Target, the pyocin activator protein PrtN from Rhodobacterales: MDTNSIVILAEMYGRHCNYKLSTVSTYAVNDGKRLPHLKNGGGCTVKTAERMMAWFDANWPRDLAWPRDIPRPSKPRKDAA

Starting antibody Fv: VH: QVQLQQSGSELVRPGASVKLSCKASGYTFTDQLMHWVKQRPGQGLEWIGTIAPEHGDTYYDEKFKNKATLTVDTSSSTAFMQLSSLTSEDSAVYFCTRLLFDDDTDTAYMYWGQGTLVTVSA VL: QAVVTQESALTTSPGETVTLTCRSSTGAIRDYDHLNWVQEKPDHFFTGLIGDTSNRVPGVPARFSGSLIGHKAALTITGAQTEDESVYFCALLYNKRLVFGGGTKLTVL

Here is the predicted structure of the unmutated complex.
């Protein structure tokens, strides 16, 4: 899991729902500073990355396609063990 | 130090409204959700609703949708809950609460206001 | 619609180990969930015990620990004391809602 994939998902979600990145951050991890920090080149723990991915997976809008290049937690890649 | 300071006790008559406040300090007000909770004597905790301070979005339990109105004033770092059309069922202690991060442990800890007693009496 | 379920009551004795559990209807509780344990003290005073399933709030006695057991969150009191007689709630932040369990009344006899 890399932080760039999380930022891509967050920006897609925010553009679709008309939310600032800080608002998406508050909803995804209950901390408005986290996603802006990642976008600016910061890091996060594996636990925090897993939390954000799980949140986007569970809350992804029905009318927005999930990026093909980013593995989705509820829909594992077919070639994964 | 992180604090959630709630307004003082209220003694009100049936049918009136009351507006409770919760002032946050020691942390950036807009970065986390603020929740409101009700407890009557001998009963568990009831979630009333949640407000996202930056965006202003509100989310209510269905039971409280026509009872409570949540607002914030970001310039004073204060959350408000108005309770309308009060009855004896609204006599309770009301809390504001939120989860705040400790960056050192990457852990959200739950902080509680001291509670505001509302007594509805004829 | 998320529902959090706890034992309604448990009885223990001083010096014994007791475990309270918390289950969510949303699925298995994970170590990245915002699942907190809260103690109700006298006069409607609520204080956090455990943050994010396993992290003890600073100042909370070491006999309190949080863990995951299967799909549930667990609060363990190792060497219960009479002052631990209280009501304990778990609280889950799920989809912008704060979901409380019904609370477990712990009796220490």

The site comprised the target's helices and loops around S22 to R34 and C44 to A54. VH L33 lay against target T26 and Y27, VH D106 reached target R34, T45 and T48, and VL Y32 and H34 met target R51. Numbering is sequential along each chain. All structures and effects here were computed and judged at the interface, not measured.

## Candidate 1: VH 27 and 57

Y to P at VH position 27, with D to N at VH position 57, was predicted to be strongly deleterious. VH Y27 had grazed target K33, while VH D57 had hydrogen-bonded to target Y19 and Y27. No reliable pose emerged, and neither mutation could be singled out.

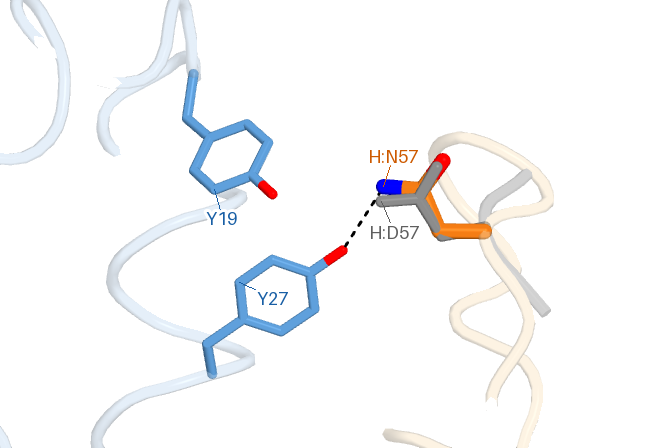
D to N at VH position 57, old side chain gray and new orange, with target Y19 and Y27 in blue. Throughout, dashed lines are the polar contacts of just the one model drawn; some don't hold up in repeat predictions, and the text doesn't count them.

## Candidate 2: VH 32 and 33

Q to H at VH position 32 and L to G at VH position 33 brought a large predicted loss. VH Q32 had rested against target N30, and VH L33 against target T26 and Y27. Glycine may have left a cavity, but the complex was too uncertain to tell.

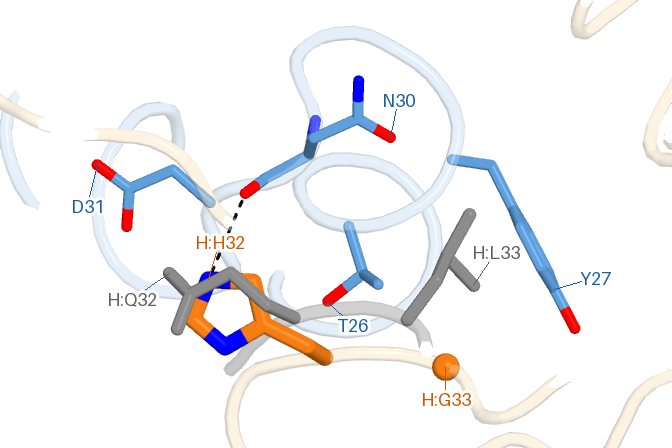
Q to H at VH position 32 and L to G at 33, with target T26, Y27 and N30.

## Candidate 3: VH 57 and VL 31

With D to R at both VH position 57 and VL position 31, the Fv was far less likely to bind, by the model. The VH aspartate had bonded to target Y19 and Y27; the VL aspartate had sat near the similarly charged target E50. Neither arginine could be placed reliably.

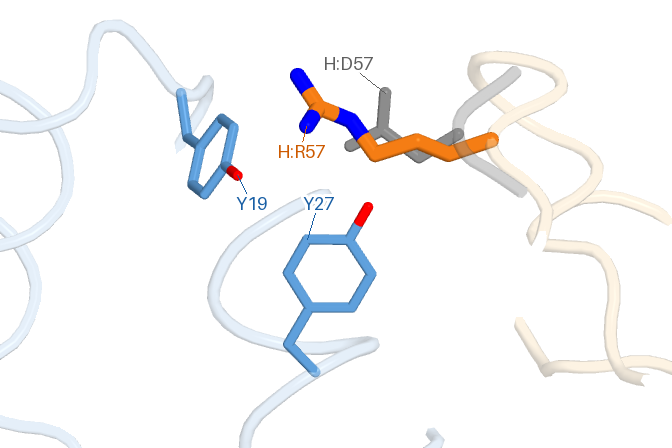
D to R at VH position 57, with target Y19 and Y27.

## Candidate 4: VH 30 and 99

T to W at VH position 30, with L to Y at VH position 99, was predicted to be harmful. The threonine had brushed target T26, whereas tryptophan covered target S22, G32 and K33. VH 99 kept its backbone bond to target N30. Hydrogen bonds formed to target K33 and Y27, but losses at target Y19 and T23 perhaps outweighed them.

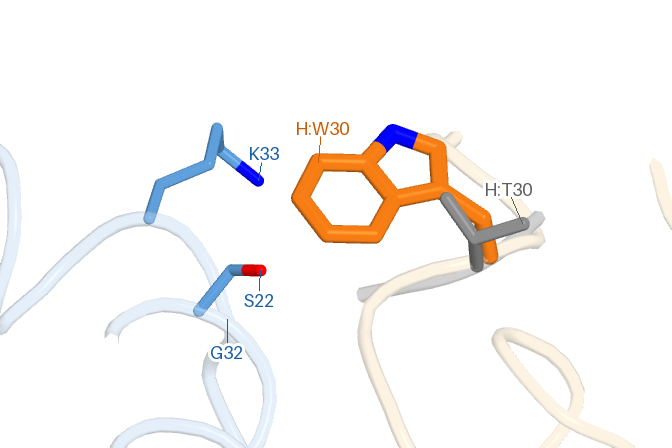
T to W at VH position 30, with target S22, G32 and K33.

## Candidate 5: VH 32 and VL 31

After Q to N at VH position 32 and D to W at VL position 31, the modelled interface deteriorated. Asparagine traded packing against target N30 for a bond to its backbone, and tryptophan leaned on target K47 and E50. VH contacts lost at target Y19, T23 and G32 may have been the cost.

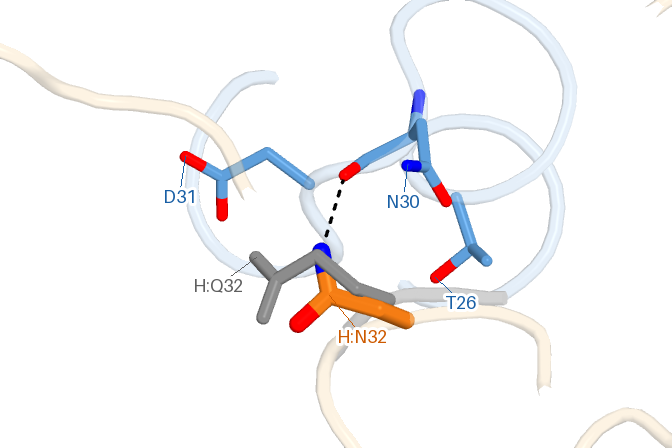
Q to N at VH position 32, with target T26, N30 and D31.

## Candidate 6: VH 33

L to N at VH position 33 was predicted to be severely harmful, leaving no credible pose. Asparagine is close to leucine in size but polar, suggesting that target T26 and Y27 needed a nonpolar partner.

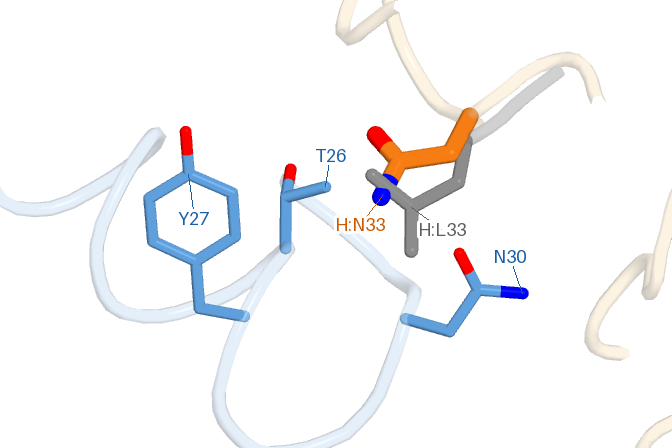
L to N at VH position 33, overlaid on the earlier pose, with target T26, Y27 and N30.

## Candidate 7: VH 106 and VL 33

D to W at VH position 106 and D to S at VL position 33 gave a heavy predicted loss and no dependable pose. VL D33 had only skimmed target R51, but VH D106, in CDR-H3, had formed a salt bridge with target R34 and hydrogen bonds with target T45 and T48. A bulky, uncharged indole probably could not sustain that network.

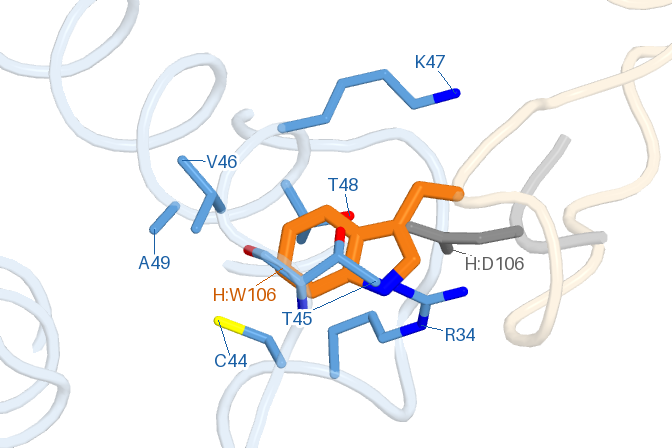
D to W at VH position 106, overlaid on the earlier pose, with target R34, T45 and T48.

## Candidate 8: VH 108

A to L at VH position 108 was predicted to be highly deleterious. The alanine had no consistent target contact, so contacts did not explain why the pose became uncertain. The starting Fv remained the incumbent.

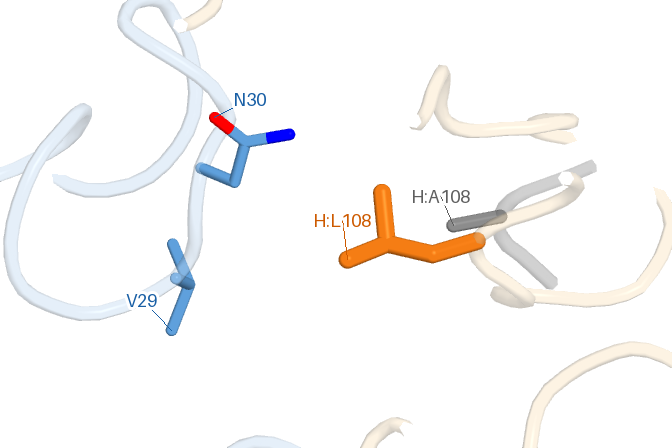
A to L at VH position 108, with target V29 and N30.

## Candidate 9: VH 106 and VL 34

D to E at VH position 106, with H to M at VL position 34, was predicted to be beneficial, and both entered the incumbent. The longer acid kept bonds to target T45 and T48 and reached target C44 and the T45 backbone, while releasing target R34 and K47. Methionine replaced histidine's hydrogen bonds with packing across target V29, N30 and R51, and VL D52 gained a salt bridge to target K47. Either mutation might have improved the fit.

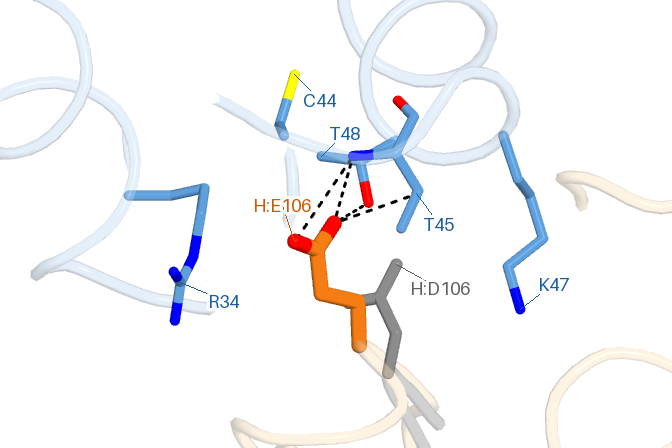
D to E at VH position 106, with target R34, C44, T45 and T48.

## Candidate 10: VH 31 and 33

D to L at VH position 31 and L to H at VH position 33 made binding much less likely, by the model, and no trustworthy pose remained. The pair removed the salt-bridge partner of target K33 and the leucine covering target T26 and Y27; either loss could have mattered.

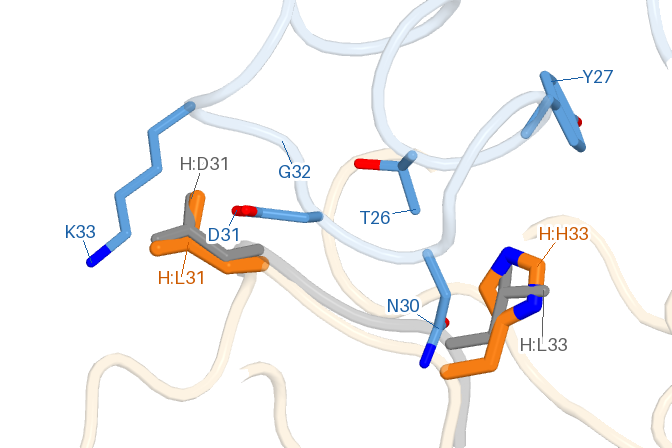
D to L at VH position 31 and L to H at 33, with target T26, Y27 and K33.

## Candidate 11: VH 52

A to L at VH position 52 was predicted to be neutral and was not retained. Leucine extended alanine's packing from target Y27 to T26, perhaps offsetting the bond lost between VH E54 and the target T23 backbone.

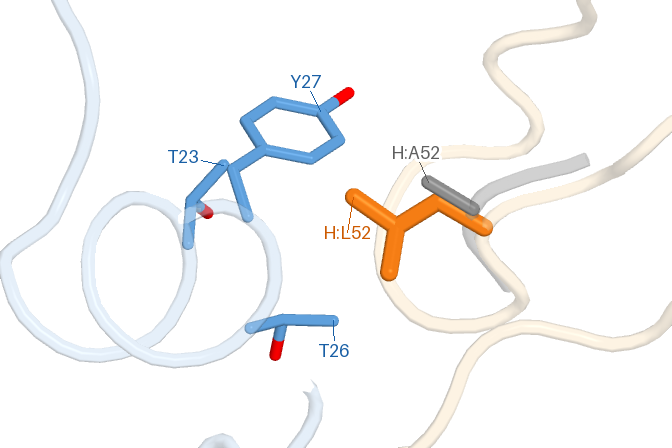
A to L at VH position 52, with target T23, T26 and Y27.

## Candidate 12: VL 31

D to R at VL position 31 yielded a predicted gain and joined the incumbent. Arginine made only glancing contact with target K47, so the benefit plausibly came from relieving repulsion with target E50, or from new bonds linking VH E106 and T107 to target K47. This cast suspicion on the VH mutation in candidate 3, although the background differed.

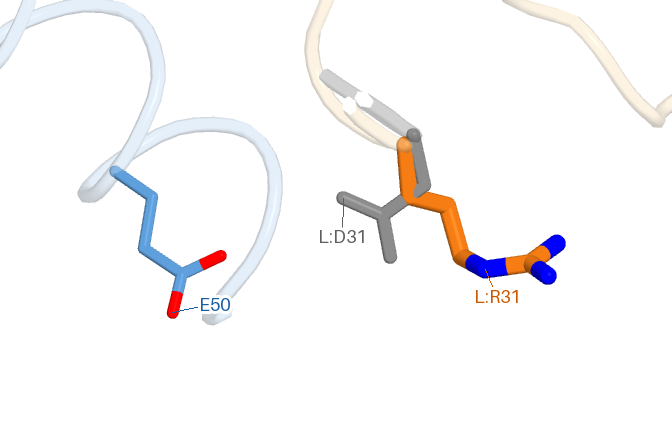
D to R at VL position 31, with target E50.

## Candidate 13: VH 59 and VL 33

With Y to H at VH position 59 and D to H at VL position 33, the modelled interface deteriorated sharply. The shorter VH ring lost the hydrogen bond to target Y27, and VL 33 lost its faint contact with target R51. VH E106 also shed contacts, and VL R31 approached target R51, possibly adding repulsion.

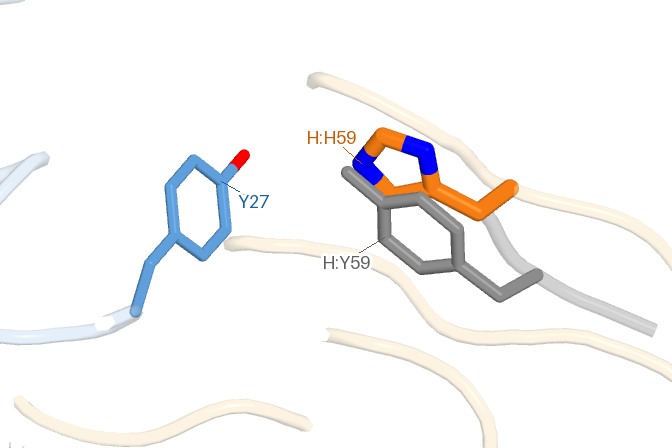
Y to H at VH position 59, with target Y27.

## Candidate 14: VH 33 and 106

L to Y at VH position 33, with E to D at VH position 106, was predicted to be harmful. Aspartate regained target R34 but gave up target C44 and the T45 backbone. Tyrosine lay against target T26 and N30, leaving Y27, and its bulk may have cost VH D31 its bonds to target T26 and K33.

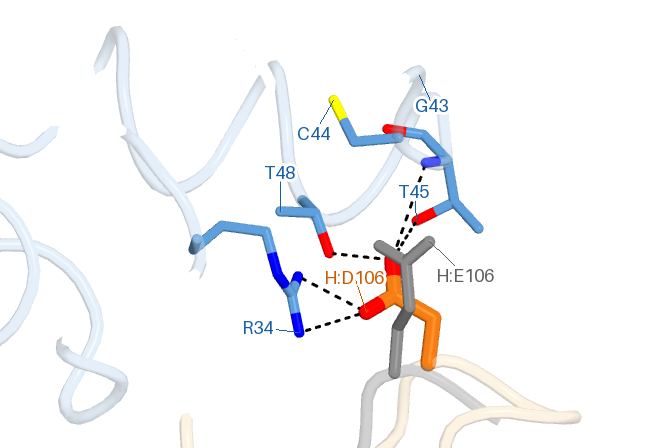
E to D at VH position 106, with target R34, C44, T45 and T48.

## Candidate 15: VH 101 and VL 30

F to P at VH position 101 and R to A at VL position 30 were together predicted to be helpful, and both were kept. Proline retained phenylalanine's packing against target D31 but not R34. Target R34 switched its salt bridge from VH D103 to VH E106, VH D103 no longer sat near the acidic target D31, and VL N55 bonded to target K47. Better charge pairing may explain the gain, though VL 30, without steady target contact, could have contributed indirectly.

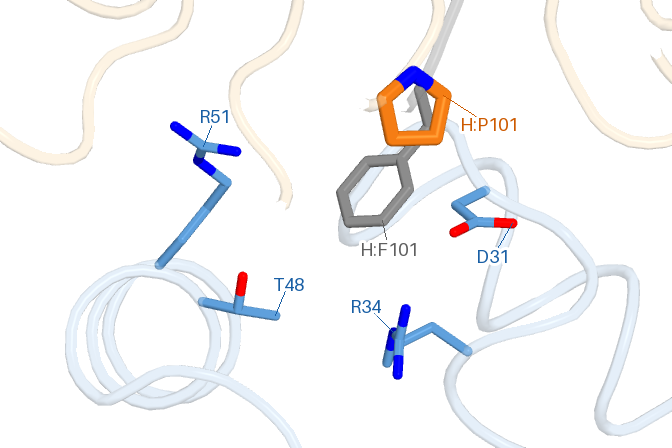
F to P at VH position 101, with target D31 and R34.

## Candidate 16: VL 57 and 96

V to A at VL position 57 and K to L at VL position 96 produced a predicted loss. VL 57 had no regular target contact, and leucine met target Y27 as lysine had. The cause may have been indirect, since VH E106 lost its links to target R34, C44 and the T45 backbone.

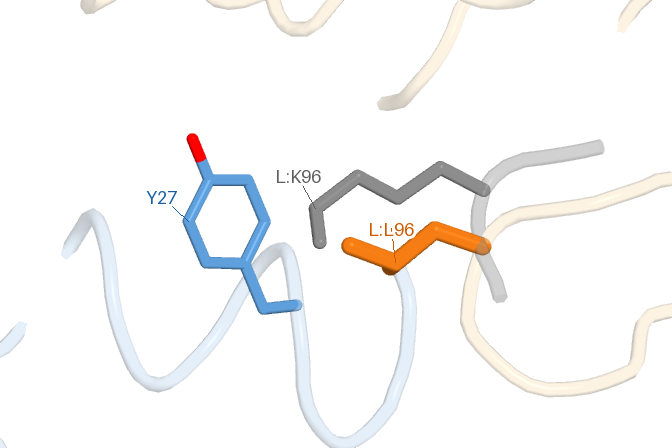
K to L at VL position 96, with target Y27.

## What the predictions favored

Candidate 15 was best overall and, by the model, far more likely to bind than the start. It carried VH P101 and E106 with VL A30, R31 and M34.

Final Fv: VH: QVQLQQSGSELVRPGASVKLSCKASGYTFTDQLMHWVKQRPGQGLEWIGTIAPEHGDTYYDEKFKNKATLTVDTSSSTAFMQLSSLTSEDSAVYFCTRLLPDDDTETAYMYWGQGTLVTVSA VL: QAVVTQESALTTSPGETVTLTCRSSTGAIARYDMLNWVQEKPDHFFTGLIGDTSNRVPGVPARFSGSLIGHKAALTITGAQTEDESVYFCALLYNKRLVFGGGTKLTVL

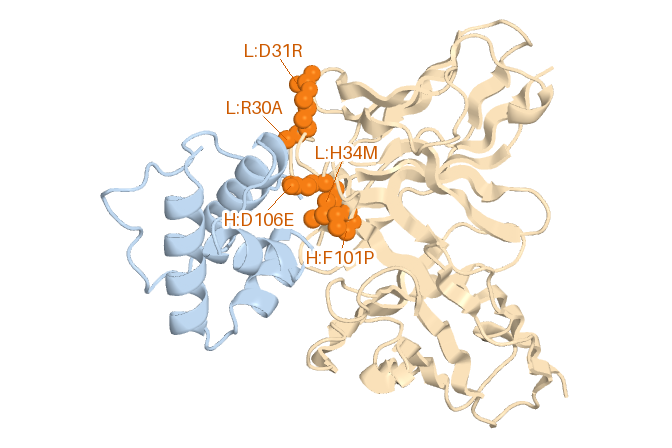
The final complex, target pale blue and binder pale orange, with mutated side chains as orange spheres.

Around target T26 and Y27, the predictions favored nonpolar leucine at VH 33 and hydrogen-bonding tyrosine at VH 59. VH E54 bonded to target S22 and T23, and the backbones of VH 33 and 99 held target N30. Target R34, T45 and T48 were best served by glutamate at VH 106 alongside compact proline at VH 101, while VL Y32 and M34 supplied packing at target R51, and VL D52 an opposing charge. Several of these preferences rested on paired mutations or contacts alone.

The clearest lessons came from single mutations: the predictions favored arginine over an acid at VL 31, near target E50, and avoiding both a polar amide at VH 33 and added bulk at VH 108.